Designing a nanobody against hydrogenase-4 component J

The starting design is a 116-residue nanobody (VHH) that sits against a mostly helical face of bacterial hydrogenase-4 component J, using all three CDR loops and some framework.

Target sequence: MNGDIVFYRLNAKIMERDGDIPADAKQVIYYSLAIGHHVGVFDCFKPVLRCSGDFYQRLVTALPEGEARRKLDGIHRFGEITIDRSHTELLGAAIDQVSPALDSESADWLRELGTSLAAIEAEPAIYLMGRRL

Starting nanobody: EVQLVESGGGQVETGGSLRLSCQASGSTFSRYAMAWFRQRPGKEREFVATIAWDDGTATYGSSVKGRFTISRDNAKSTVYLQMNSLKPEDTAVYYCYAQRWRDYSWGQGTQVTVSS

Here is the predicted structure of the unmutated complex.
């Protein structure tokens, strides 16, 4: 797998409030969202999750067959994925099912994903954007 | 936070059976994946079994597969480990473990001793 996998934690309501967006970032964000491009916008944010492509593939393969695996595998097929409130229970259940049986590094990474799922549940305007660098 | 208390440990002869229980309190038990781990003398803590919260799918460590059965009773907020055909190498402190997304908790452990 070439390139690292990264996930960004974003907030849809930030894009709706001009005063909360730095002026130098505002036009890039609006332009990128208006034309469906995410390049450049995500360079302004720090990723909350990062791993090698090989590590990510092992995690995806360790998930149970089903919708959660298919969702995370979407990075390989589409280059990027979005995780929002509609995915939190699906992904959370899969994390909990496999994490106890995994090595500590894999379990810790999945637990950090669980932290972002909890953040989305607490504030539905929060979402994750996952992509290959 | 979920609090976990194990019980049912003790001494048993080789070939015997024992049933461990883990009582959960403090949070909604039915939303947690539950697991058993053990720590044998001089060894690292190792995975024994896990059971999913949603469909009850169980997974076992290779050393106990076919001999141990994990189950749960959501009405009683309890997870069980039925241990059959016990061997001296099953002697360990057994720990209950609960996980929901980023939240996790360990029990204090219960001793199981299998005599020759």

Numbering runs sequentially along each chain, without an antibody scheme. The binder's Trp101 lies against target Thr88, Glu89, Gly92, Gly114, Leu117, Ala118 and Glu121, and its backbone hydrogen-bonds to Asp96. Binder Arg31 and Arg100 form salt bridges with target Glu89, while framework Phe37 and Phe47 cover target Pro100.

All structures and effects here come from comparing computed models, and none is measured. Each variant is made from the best design so far, called the reference, and judged against it.

1. Problem: What happens when CDR3 takes Q99K and W101L together? Solution: Computed binding goes down sharply. Binder Gln99 only grazes the target around Asp96, whereas Trp101 makes broad contact. The variant has no reliable placement, so the effects of the added charge and the lost ring cannot be separated.

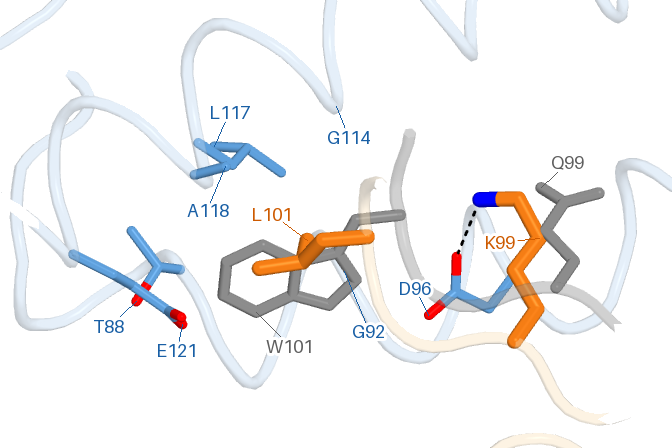
W101L and Q99K near target Gly92, Asp96 and Leu117, with old side chains gray, new ones orange and target residues blue. These views use one predicted model apiece and draw its polar contacts as dashes; the text counts only contacts that most of the models share.

2. Problem: How does W101L fare alongside R31K in CDR1 and A58T in CDR2? Solution: The variant scores far below the reference and cannot be positioned with confidence. Binder Ala58 has no lasting contact to lose. Lysine keeps Arg31's charge but may pair differently with target Glu89, and leucine offers less surface than tryptophan.

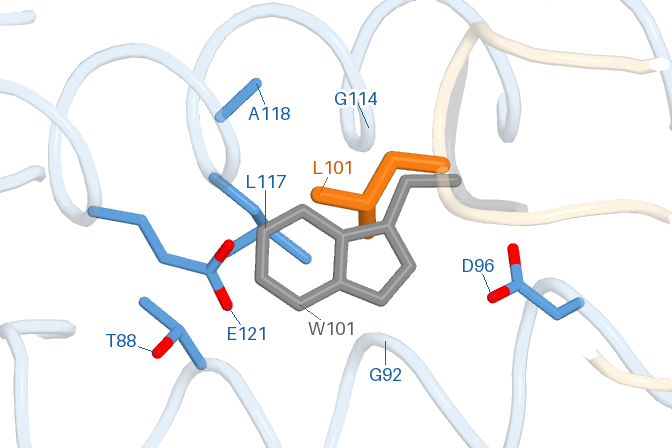
W101L beside target Gly92, Gly114, Leu117 and Ala118.

3. Problem: What does R102V in CDR3 do alone? Solution: Predicted affinity is much lower. Binder Arg102 rests on target Thr115 and Ala118, and with valine the binding arrangement becomes uncertain. Arginine makes no salt bridge here, so its long, flexible shape may be part of what matters.

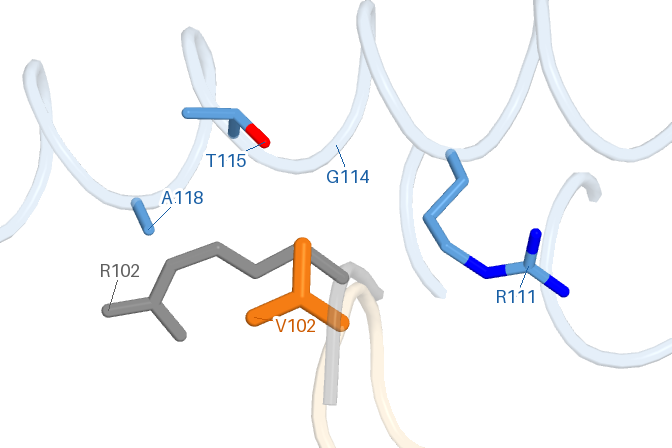
R102V near target Thr115 and Ala118.

4. Problem: Suppose R31K, W101L and R102V come together. What follows? Solution: The combination is computed to be strongly unfavorable, with no dependable pose. It alters the bridge to target Glu89 and two neighboring CDR3 contacts, though R102V alone already produces a large loss.

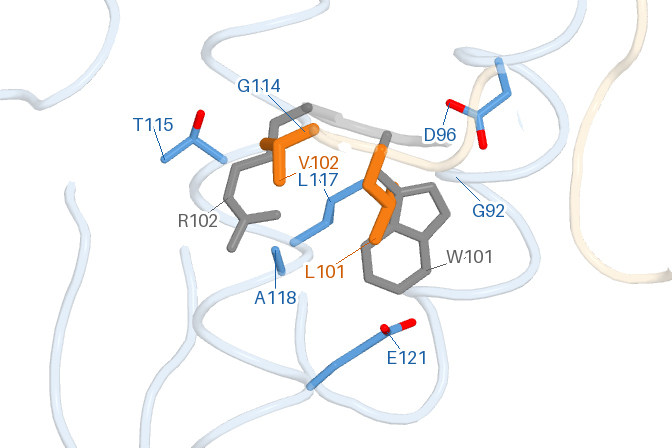
W101L and R102V near target Gly114, Thr115, Leu117 and Ala118.

5. Problem: What about A33L in CDR1, with Y97N and W101E in CDR3? Solution: Computed binding drops a long way, and the placement is unresolved. In the reference, binder Ala33 touches target Asp96 and binder Tyr97 hydrogen-bonds to target Arg111. Glutamate at 101 would put negative charge near target Glu89 and Glu121, a plausible but untested cause.

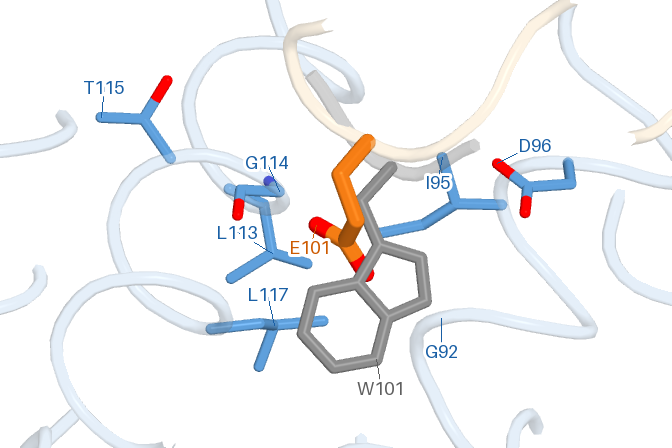
W101E laid onto the earlier design's pose, near target Gly92, Asp96 and Leu117.

6. Problem: How do R31M in CDR1 and T57S in CDR2 compare with the reference? Solution: The pair scores below it and yields no trustworthy pose. Binder Thr57 merely brushes target Gln97. Methionine cannot keep Arg31's salt bridge to target Glu89, making that edit the likelier cause.

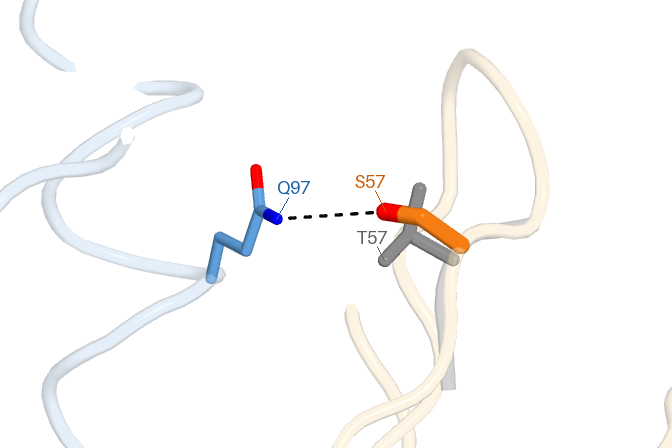
T57S beside target Gln97.

7. Problem: What comes of Q99S and R102M in CDR3? Solution: Predicted affinity is far lower, and the docking is again uncertain. Serine shortens a binder residue with little contact, while methionine replaces the arginine on target Thr115 and Ala118. Length alone may not suffice at 102, although Q99S clouds that inference.

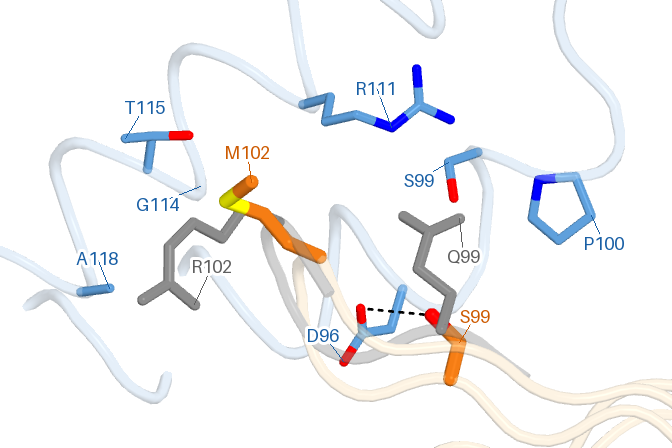
R102M and Q99S near target Asp96, Pro100, Thr115 and Ala118.

8. Problem: What is the effect of D54I in CDR2? Solution: Computed binding goes up greatly. Binder Asp54 hardly reaches target Ala93, but isoleucine packs against it. Binder Trp53 and Gln99 also gain packing on target Asp96, with Trp53 adding a hydrogen bond. A nonpolar group probably suits Ala93, and removing a negative charge may help beside this acidic surface. This variant becomes the reference.

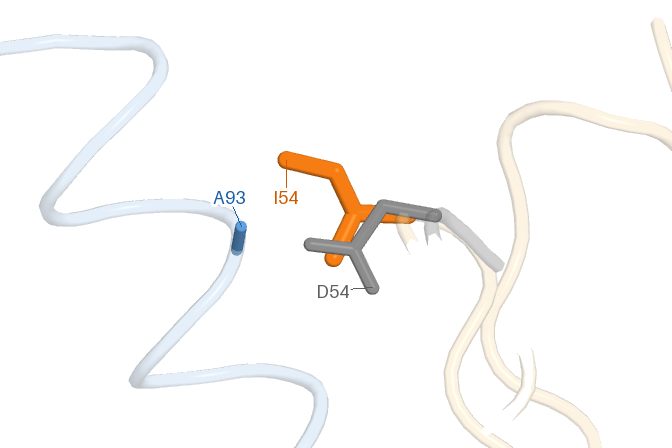
D54I beside target Ala93.

9. Problem: With Ile54 in place, what does W101L do by itself? Solution: It is computed to be unfavorable. Leucine keeps the backbone bond to target Asp96 and packing on Gly92, Gly114, Leu117 and Ala118, but gives up Thr88, Glu89 and Glu121. Binder Arg100 gains a bridge to Glu121, while binder Thr50 leaves target Pro100 and binder Trp53 leaves Asp96. In this setting, the losses apparently outweigh the gain.

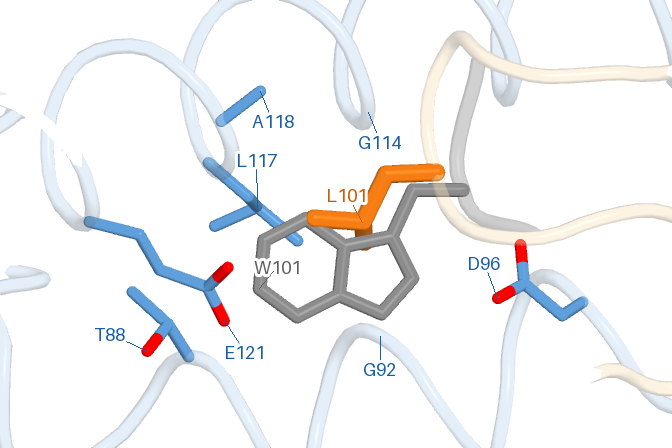
W101L among target Thr88, Gly92, Leu117 and Glu121.

10. Problem: Where do R31N and T57V leave the design? Solution: The variant scores far below the reference. Binder Asn31 loses the salt bridge to target Glu89 and finds no stable partner, while Val57 skims target Gln97 just as threonine does. The contacts point toward the missing charge, without isolating it.

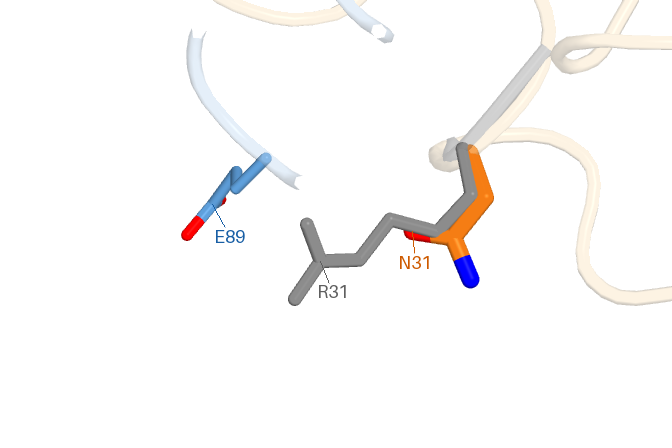
R31N near target Glu89.

11. Problem: What happens with W53S in CDR2 and Y104V in CDR3? Solution: Predicted affinity is higher. Binder Ser53 gives up tryptophan's contacts with target Ala93 and Asp96. Binder Val104 still leans on target Arg111, but binder Tyr97 loses its hydrogen bond to that residue. These losses do not explain the gain, and neither edit can take sole credit. Both enter the reference.

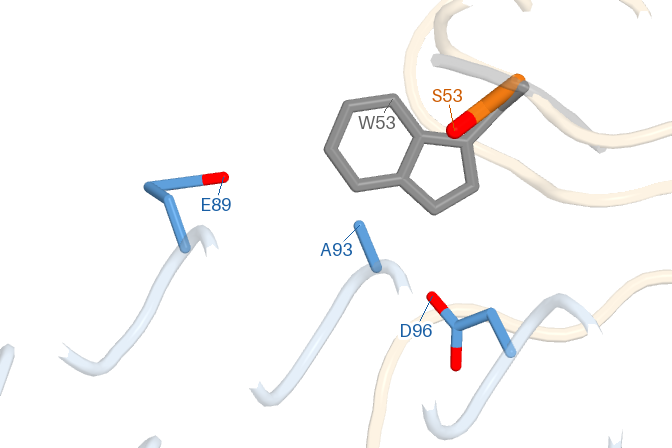
W53S near target Glu89, Ala93 and Asp96.

12. Problem: How does the design respond to T57S and Q99I? Solution: Computed binding is essentially unchanged. Binder Ser57 gains a hydrogen bond to target Gln97. Binder Ile99 keeps the packing on target Asp96 but lacks the hydrogen bond Gln99 now makes there. The changes may cancel, and the reference stays.

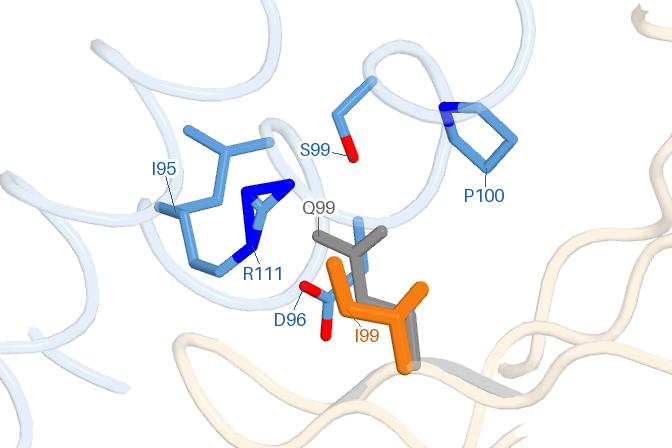
Q99I near target Asp96, Ser99 and Pro100.

13. Problem: What do T50V in CDR2, Q99I and W101L do together? Solution: The variant scores above the reference. Binder position 50 shifts from target Pro100 to Gln97, and Ile99 packs on target Asp96 without glutamine's hydrogen bond. Leu101 makes the same reduced set of contacts as in variant 9, but now binder Arg31 and Arg100 both gain bridges to target Glu121. The smaller side chain may open access to that glutamate, with a net benefit that depends on the surrounding residues. All three edits are carried forward.

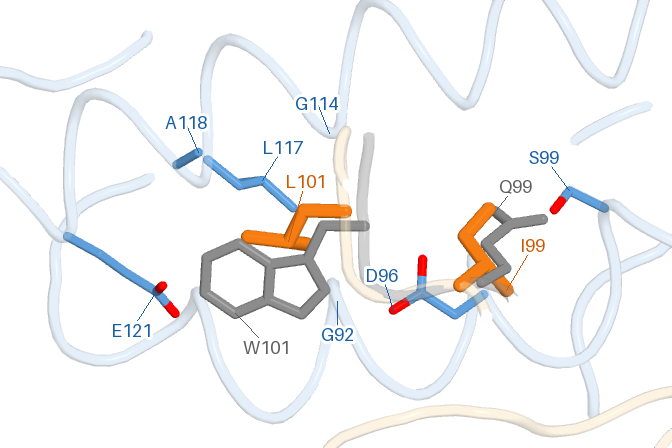
W101L and Q99I near target Gly92, Asp96, Leu117 and Glu121.

14. Problem: What results from A35W in CDR1, with L101R and R102Y? Solution: Computed binding goes down steeply. Binder Trp35 spreads beyond target Pro100 and bonds to the Asp96 backbone, while binder Phe47 loses Pro100 and Ala101. Binder Arg101 bridges to target Glu89 and Glu121 but leaves Gly114, Leu117 and Ala118. Binder Arg31 loses Glu121, and Tyr102 has no persistent contact. The new polar bonds seem to cost too many established interactions.

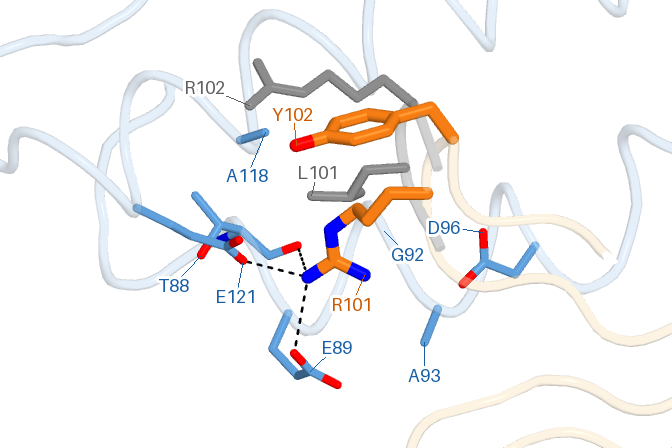
L101R and R102Y near target Glu89, Ala118 and Glu121.

15. Problem: How do V50I and A52S in CDR2 fare with I99Y? Solution: They are computed to be highly unfavorable, and no convincing pose emerges. Binder Val50 and Ala52 sit against target Gln97, and Ile99 against Asp96. All three replacements are larger, so crowding is a possible cause.

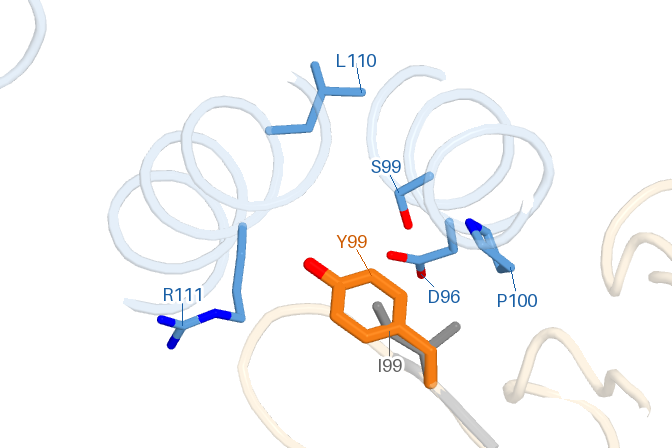
I99Y laid onto the earlier design's pose, near target Asp96, Pro100 and Arg111.

16. Problem: What does R102F do alone? Solution: Predicted affinity is much lower. The ring leaves target Thr115 and Ala118 for Ile95, Ser99, Leu110 and Arg111. Binder Arg100 gains a bridge to target Asp96, but binder Leu101 loses target Gly114. This suggests that Arg102 helps hold CDR3 in place, a role the new packing does not fill.

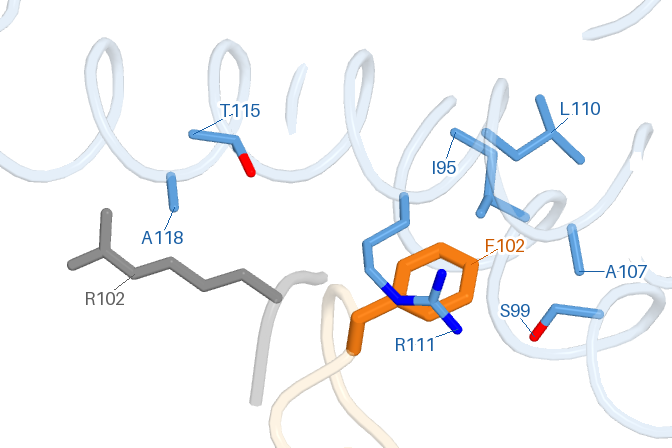
R102F among target Ile95, Leu110, Arg111 and Thr115.

17. Problem: What follows from A33R and R100N? Solution: The variant scores far below the reference, with its position in doubt. Asparagine cannot keep binder Arg100's bridges to target Glu89 and Glu121. Arginine at 33 could complement target Asp96, but may be too large for alanine's space. Either edit could be responsible.

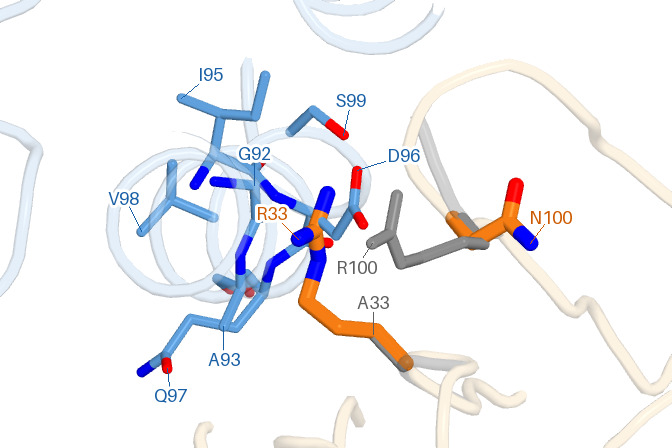
A33R and R100N laid onto the earlier design's pose, near target Ala93, Asp96 and Gln97.

The best design is variant 13, carrying T50V, W53S, D54I, Q99I, W101L and Y104V. It scores far above the start, and its interface is predicted with confidence.

Final nanobody: EVQLVESGGGQVETGGSLRLSCQASGSTFSRYAMAWFRQRPGKEREFVAVIASIDGTATYGSSVKGRFTISRDNAKSTVYLQMNSLKPEDTAVYYCYAIRLRDVSWGQGTQVTVSS

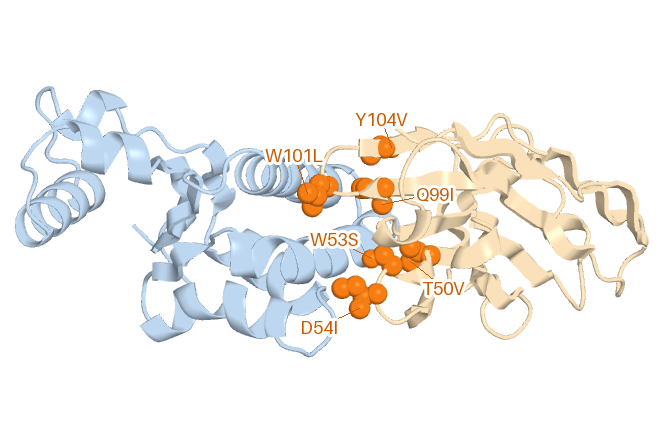
The final complex, with the target pale blue, the binder pale orange and side chains that differ from the start as orange spheres.

What does this target want from a binder? The predictions favor arginines at binder positions 31 and 100, facing target Glu89 and Glu121, and Arg102 lying on target Thr115 and Ala118. They favor isoleucine over aspartate at 54, against target Ala93, the clearest single gain. Position 101 suits a hydrophobic side chain over target Gly92, Gly114, Leu117 and Ala118, with its backbone bonded to Asp96. Leucine there comes out ahead only when introduced with Val50 and Ile99.

Compact binder residues Ala33 and Ile99 meet target Asp96, and Val50 and Ala52 meet target Gln97. Binder Ala35, Phe37, Phe47 and Tyr97 cover target Pro100.

The predictions argue most directly against replacing Arg102. From combined edits only, they also discourage removing Arg31 or Arg100, placing a charge at 101, or adding bulk at 33, 35, 50 and 52.